Client: The target is a polyketide cyclase/dehydrase from Lactobacillaceae: MDKKLFTNIVMVNAGADEVKRILSNPQRMLQWIPEITTVDQGDNGFIVKRNGAALNQSELIQVETSDNEITYISTEGRLEYRLAFSLRTENEQTVIQEDLYLPDDADRHLPVTLLAPIAKHAFHTNLINLAAVVEMLTSEKG

The starting design is a 67-residue minibinder: GLEEELEEVKRSYEKTEKIKVGAFLKANAALGPTNREEIRLRNEVVAFLVDFLKRKDDLERRIREAQ

Folding the sequences together gives this model.
């Protein structure tokens, strides 16, 4: 059973359908995660590579979608995780709740208690960038 | 031996990590997630962790190969 490591929340001045459309396309991560250098579609998902010092210099991302949730499932990197984006509409805006889950055995391979605050803030930075990208793309459509 | 080298790498890393994690946590309490200094300190911690994991993996592999 996976354990939740953290939650981040952001408000986006855009509709939930627009947020879902962007999150459902992992190649868009190039627009909101600055350290990602490539996102290539492979046989079993998307191969994501980062430059510089990163826990996951390469990882495989699979995407699961539902009506109001998009989940990224990361494997083949040093840190394997599930990143769930839950969408809710409030006053014509979208609230994105980002929950990161690790496998139960993650602490056998990584210092999870030291990683938690570091990862929470790294993912929160990227989530804020995502919100800005969605708002920019929605503004361009008018 | 290799096992002594591995323990020394772990000990040295723990000392450096405490300093860098401490600096990050102090900045984190004062600054938000888009602040450039918090991001810089966070990236330094990640770089040290990655370096440690690479050294640890190499030593553990060499220990297995010597068995």

Where do they meet?

Consultant: Every structure and binding effect here is computed, not measured. Two binder helices lie against a largely nonpolar target surface that includes Leu114, Leu115, Pro117, Ile118 and His121. The second helix also reaches the target's loop residues Ala54, Leu55 and Arg78. Each candidate is compared with the best design so far, the reference.

Client: Which way does V50L shift affinity?

Consultant: Downward; predicted affinity drops. Val50, on the binder's second helix, rests against target Ala54 and Leu55. With leucine, the complex cannot be modelled reliably, so its contacts are unknown.

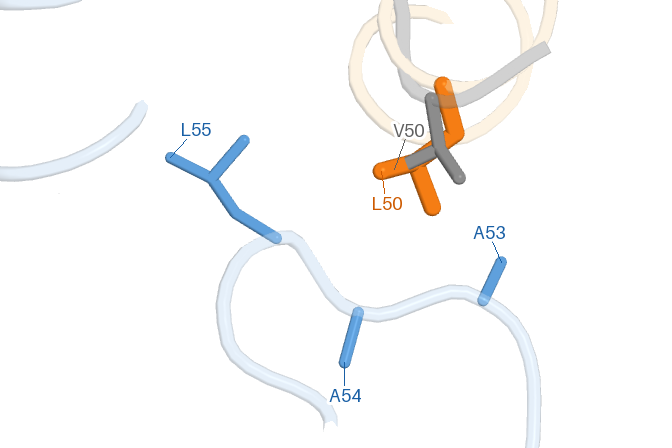
V50L beside target Ala53, Ala54 and Leu55, with the old side chain gray, the new one orange and target residues blue. These views use one predicted model apiece and draw its polar contacts as dashes; the text counts only contacts that most of the models share.

Client: Is E17A likely to gain or lose affinity?

Consultant: It is predicted to gain, and becomes the reference. Glu17, on the first helix, lies against target Leu114. Alanine only grazes that leucine, which binder Tyr13 now contacts. Removing a charge from a nonpolar surface probably helps.

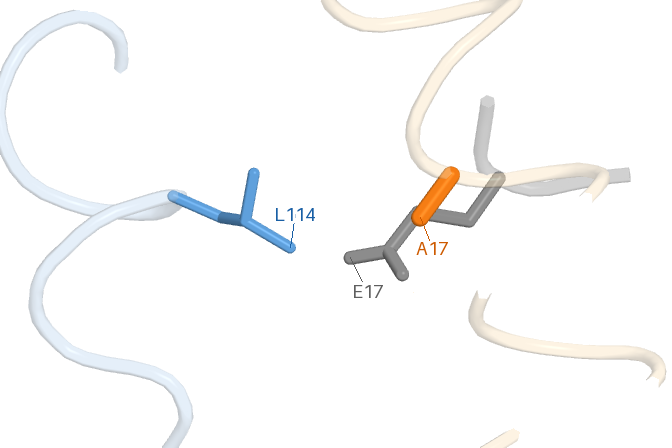
E17A beside target Leu114.

Client: Does L53Y weaken binding?

Consultant: Yes, predicted binding falls sharply. Leu53, on the second helix, sits against target Arg78 and Leu110. Tyrosine yields no trustworthy model of the complex; its ring may be too bulky there.

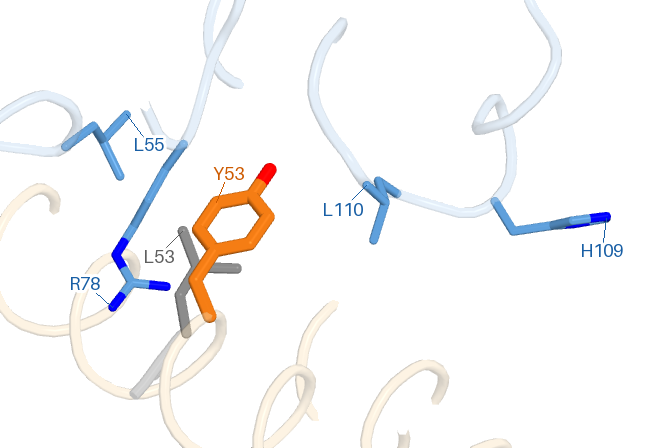
L53Y with target Leu55, Arg78, His109 and Leu110.

Client: With Ala17 in the binder, is V50L an upgrade over the reference?

Consultant: No, it's a predicted downgrade. Leucine keeps valine's contacts with target Ala54 and Leu55 and adds Ala53, so touching more of the loop need not mean fitting it better.

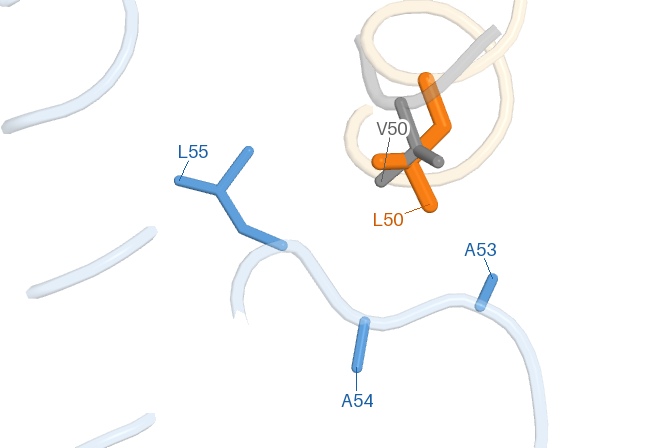
V50L against target Ala53, Ala54 and Leu55.

Client: Would L25Y tighten or loosen the grip?

Consultant: Loosen it greatly, by prediction. Leu25, on the first helix, meets target Pro117 in a nonpolar pairing. The tyrosine candidate cannot be placed with confidence, so crowding is only a possible explanation.

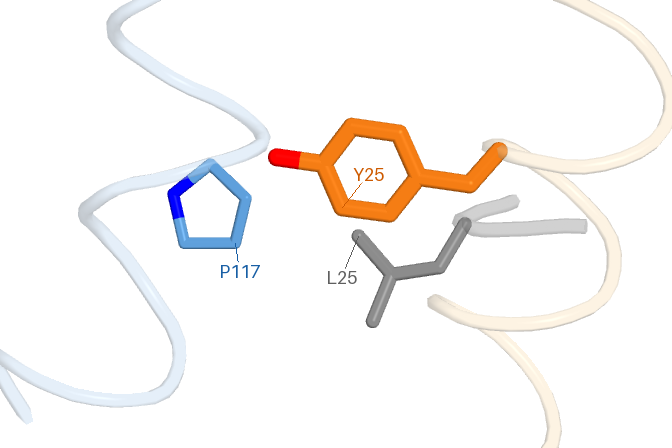
L25Y beside target Pro117.

Client: In which direction does R42T move affinity?

Consultant: Downward, the predictions say. From the second helix, Arg42 forms a salt bridge with target Glu35, hydrogen-bonds to His121 and Thr125, and touches Ala122. Threonine meets target Ile118 instead, apparently too short for those polar partners. The first helix gains contacts, but binder Pro33 loses its backbone hydrogen bond to target His121.

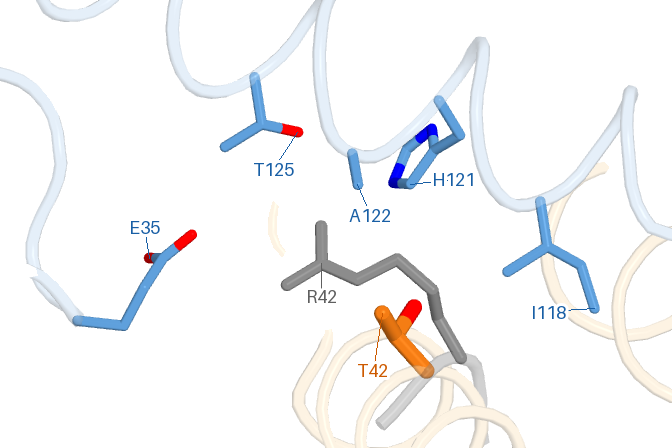
R42T with target Glu35, Ile118, His121, Ala122 and Thr125.

Client: Should F24W gain or lose affinity?

Consultant: It is expected to lose a great deal. Phe24, on the first helix, lies against target Ile118 and His121. Tryptophan gives no dependable bound structure, perhaps because its larger ring system doesn't fit.

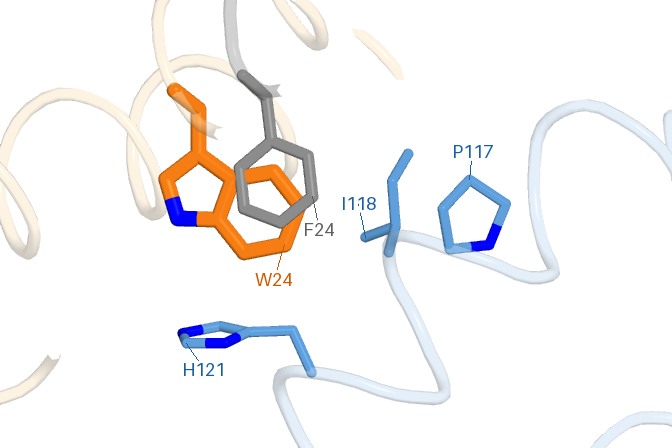
F24W with target Pro117, Ile118 and His121.

Client: Does A17L weaken binding?

Consultant: No, it strengthens predicted binding and is carried forward. Where alanine skims target Leu114, leucine engages both Leu114 and Leu115, plausibly burying more nonpolar surface. Binder Val21 replaces Tyr13 against Leu114, binder Leu49 reaches target Leu110, and binder Glu38 loses its packing against target His121.

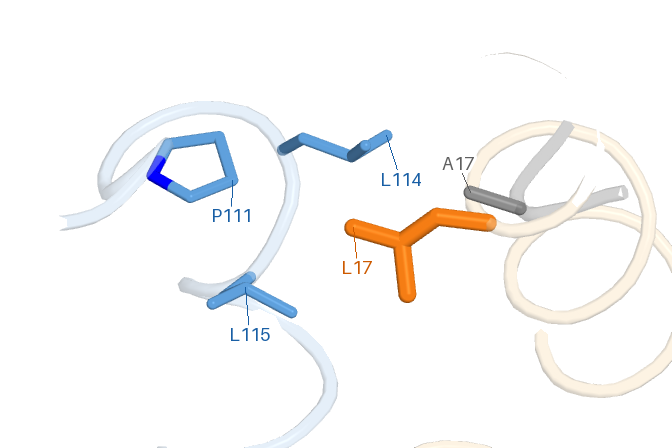
A17L with target Pro111, Leu114 and Leu115.

Client: Is V50L an upgrade now that the binder has Leu17?

Consultant: No, it's again a predicted downgrade. Both side chains touch target Ala53, Ala54 and Leu55, so the contacts don't explain it. Compact valine may match the loop's shape better.

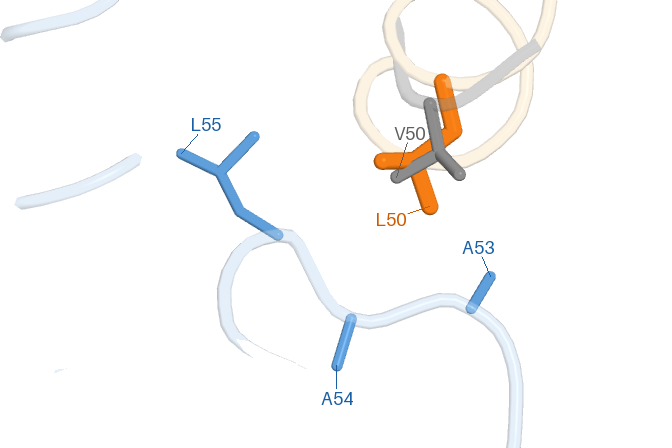
V50L near target Ala53, Ala54 and Leu55.

Client: Would V46I tighten or loosen the hold?

Consultant: Tighten it, as modelled, making this the reference. Val46, on the second helix, only brushes target Ala53, Ala54 and Ile118. Isoleucine settles against Ile118, its extra carbon probably closing a small gap.

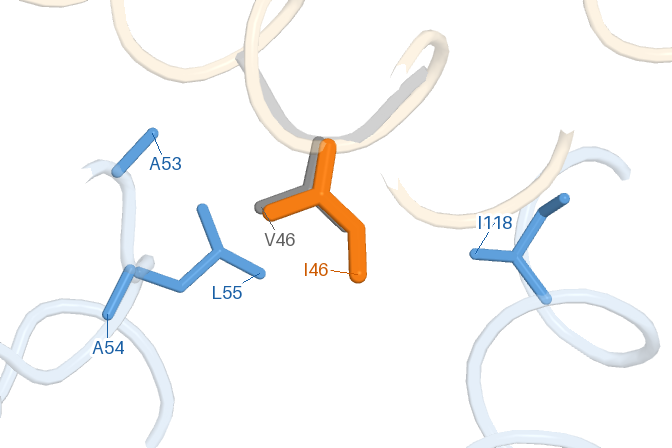
V46I with target Ala53, Ala54, Leu55 and Ile118.

Client: Which way does E38V shift affinity?

Consultant: Upward; predicted affinity rises, and the change stays. Glu38, on the second helix, hydrogen-bonds to target His121, whereas valine rests against it. Binder Pro33 loses contact with target His124. The hydrogen bond may not repay the cost of stripping water from glutamate.

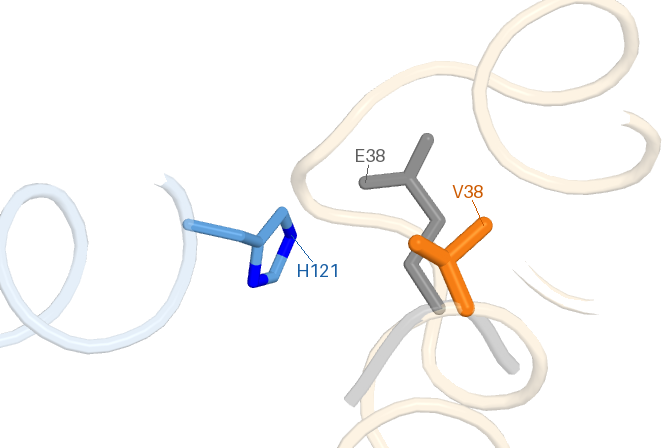
E38V beside target His121.

Client: Is K54E likely to gain or lose affinity?

Consultant: Likely neither; predicted affinity holds, and the reference stands. Lys54, on the second helix, has no stable target contact. Glutamate only just reaches target Arg78, seemingly too loosely for their opposite charges to matter.

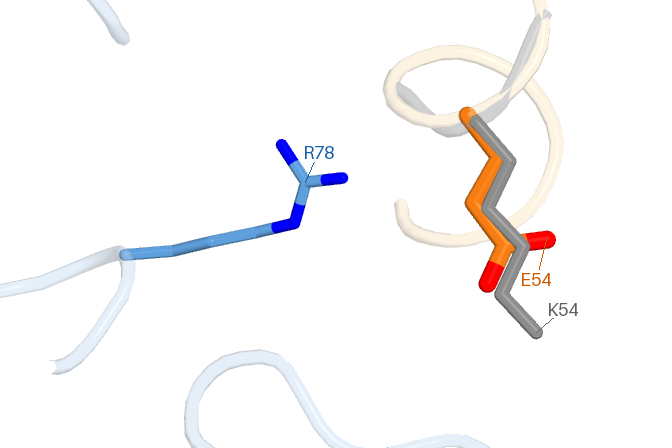
K54E beside target Arg78.

Client: Does V45Y weaken binding?

Consultant: Yes, the predicted loss is large. Val45, on the second helix, sits against target Ile118. Tyrosine keeps that contact, touches target Leu114 and hydrogen-bonds to its backbone. But binder Leu17 loses target Leu114 and Leu115, and binder Leu49 trades Leu115 for Pro111, suggesting that the ring displaces its neighbours.

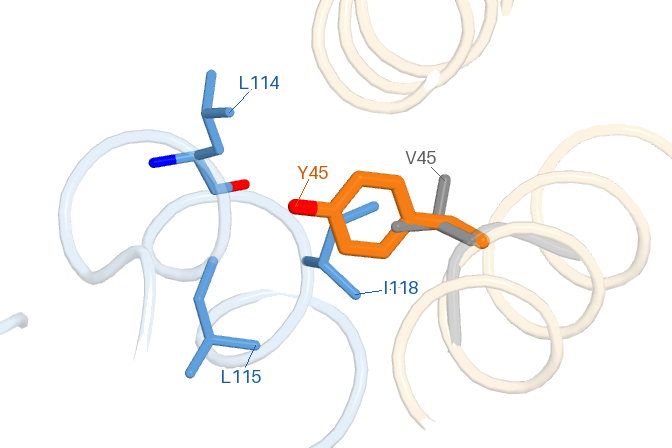
V45Y with target Leu114, Leu115 and Ile118.

Client: Is F24M an upgrade over the reference?

Consultant: No, it's a predicted sideways move, so binder Phe24 stays. Its ring lies against target Pro117, Ile118 and His121, which methionine merely skims. Other contacts come and go, and gains such as binder Val21 meeting Pro117 may compensate.

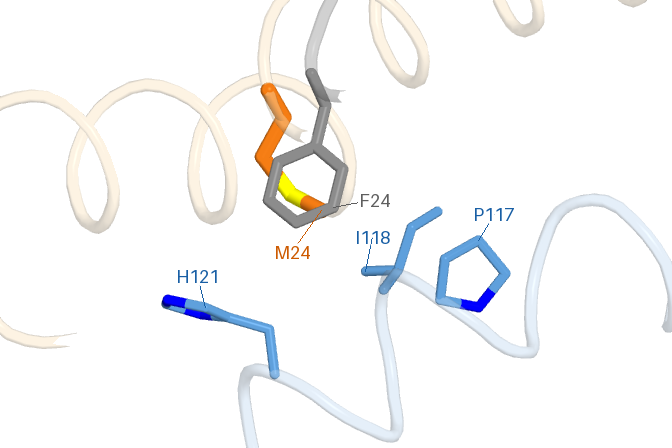
F24M with target Pro117, Ile118 and His121.

Client: Would L31V tighten or loosen the grip?

Consultant: Neither, by prediction, and it isn't kept. Neither side chain at this first-helix position makes lasting contact with the target.

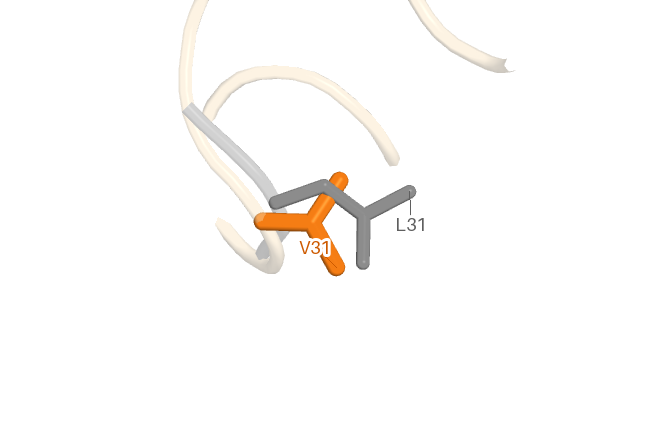
L31V, with no target residue close enough to draw.

Client: In which direction does L49T move affinity?

Consultant: Upward in the predictions, giving a new reference. Leu49, on the second helix, contacts target Leu55, Leu110 and Leu115; threonine keeps the first two. Binder Tyr13 now meets target Pro111, and binder Phe52 meets Leu110. The smaller residue may let them approach, though the contacts don't reveal whether its hydroxyl helps.

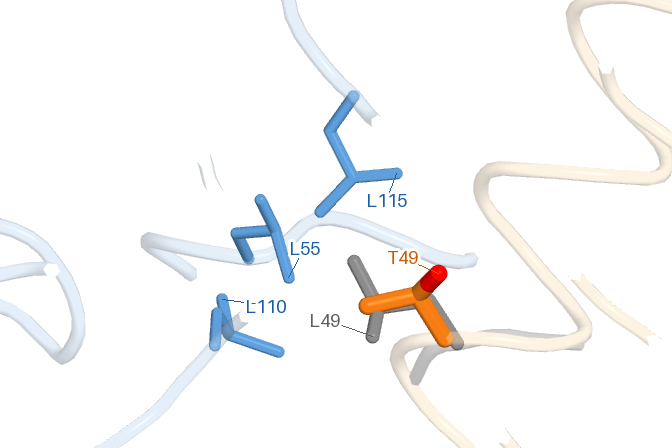
L49T with target Leu55, Leu110 and Leu115.

Client: Should V45F gain or lose affinity?

Consultant: It is predicted to lose heavily. Phenylalanine adds target Leu115 to valine's contact with Ile118, but binder Val21 loses Ile118 and binder Phe52 loses target Leu110. As with tyrosine, a ring here seems to disrupt the surrounding fit.

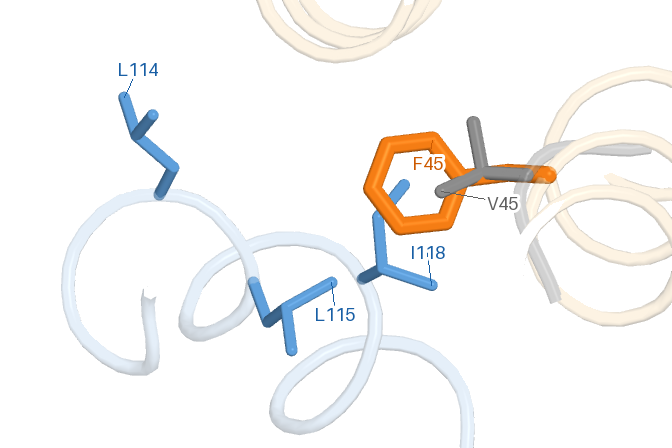
V45F with target Leu114, Leu115 and Ile118.

Client: Does T34D weaken binding?

Consultant: No, predicted binding looks unaffected, and the reference keeps Thr34. In the loop between the binder's helices, neither threonine nor aspartate consistently touches the target.

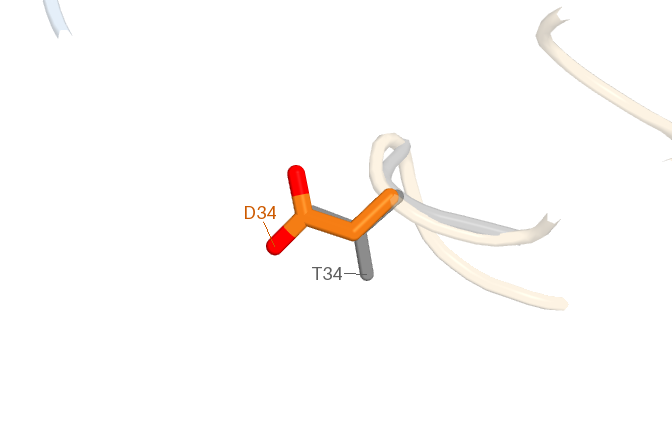
T34D, with no target residue near enough to show.

Client: Is D57E an upgrade?

Consultant: No, it's computed to be a sideways move, and isn't adopted. Either acid on the second helix forms a salt bridge with target Arg78, so the extra length appears unimportant.

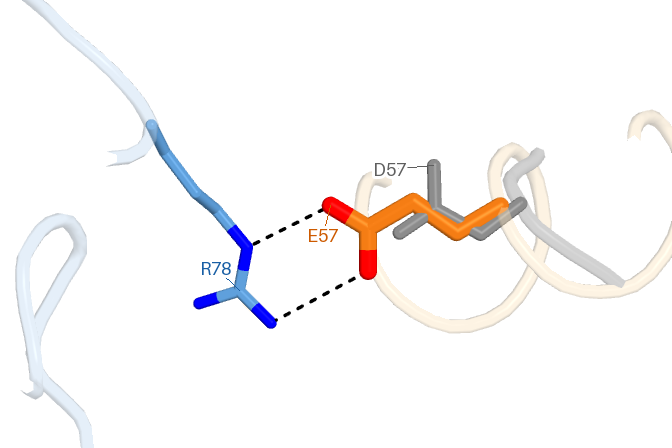
D57E beside target Arg78.

Client: Which design is best overall?

Consultant: E17L+E38V+V46I+L49T, which has a confidently modelled interface and is predicted to bind far better than the start: GLEEELEEVKRSYEKTLKIKVGAFLKANAALGPTNREVIRLRNEVIAFTVDFLKRKDDLERRIREAQ

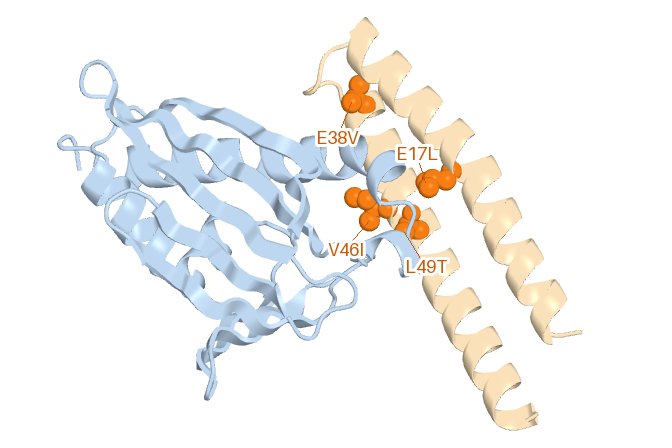
The final complex, with the target pale blue, the binder pale orange and side chains that differ from the start as orange spheres.

Client: What does this target want from a binder?

Consultant: The predictions favor closely fitting, mostly nonpolar side chains. Binder Leu17 covers target Leu114 and Leu115, while binder Val21, Phe24, Leu25, Val45 and Ile46 gather around target Pro117 and Ile118; methionine does about as well at 24. Against target His121, valine at 38 beats glutamate. Beside the target's loops, the binder does better with compact Thr49 and Val50 than with leucine at either position.

They also favor keeping binder Arg42, which hydrogen-bonds to target His121 and Thr125, and accept either acid at 57 opposite target Arg78. They argue against glutamate at 17 and, most strongly, against added aromatic bulk: tryptophan at 24, tyrosine at 25 or 53, and tyrosine or phenylalanine at 45.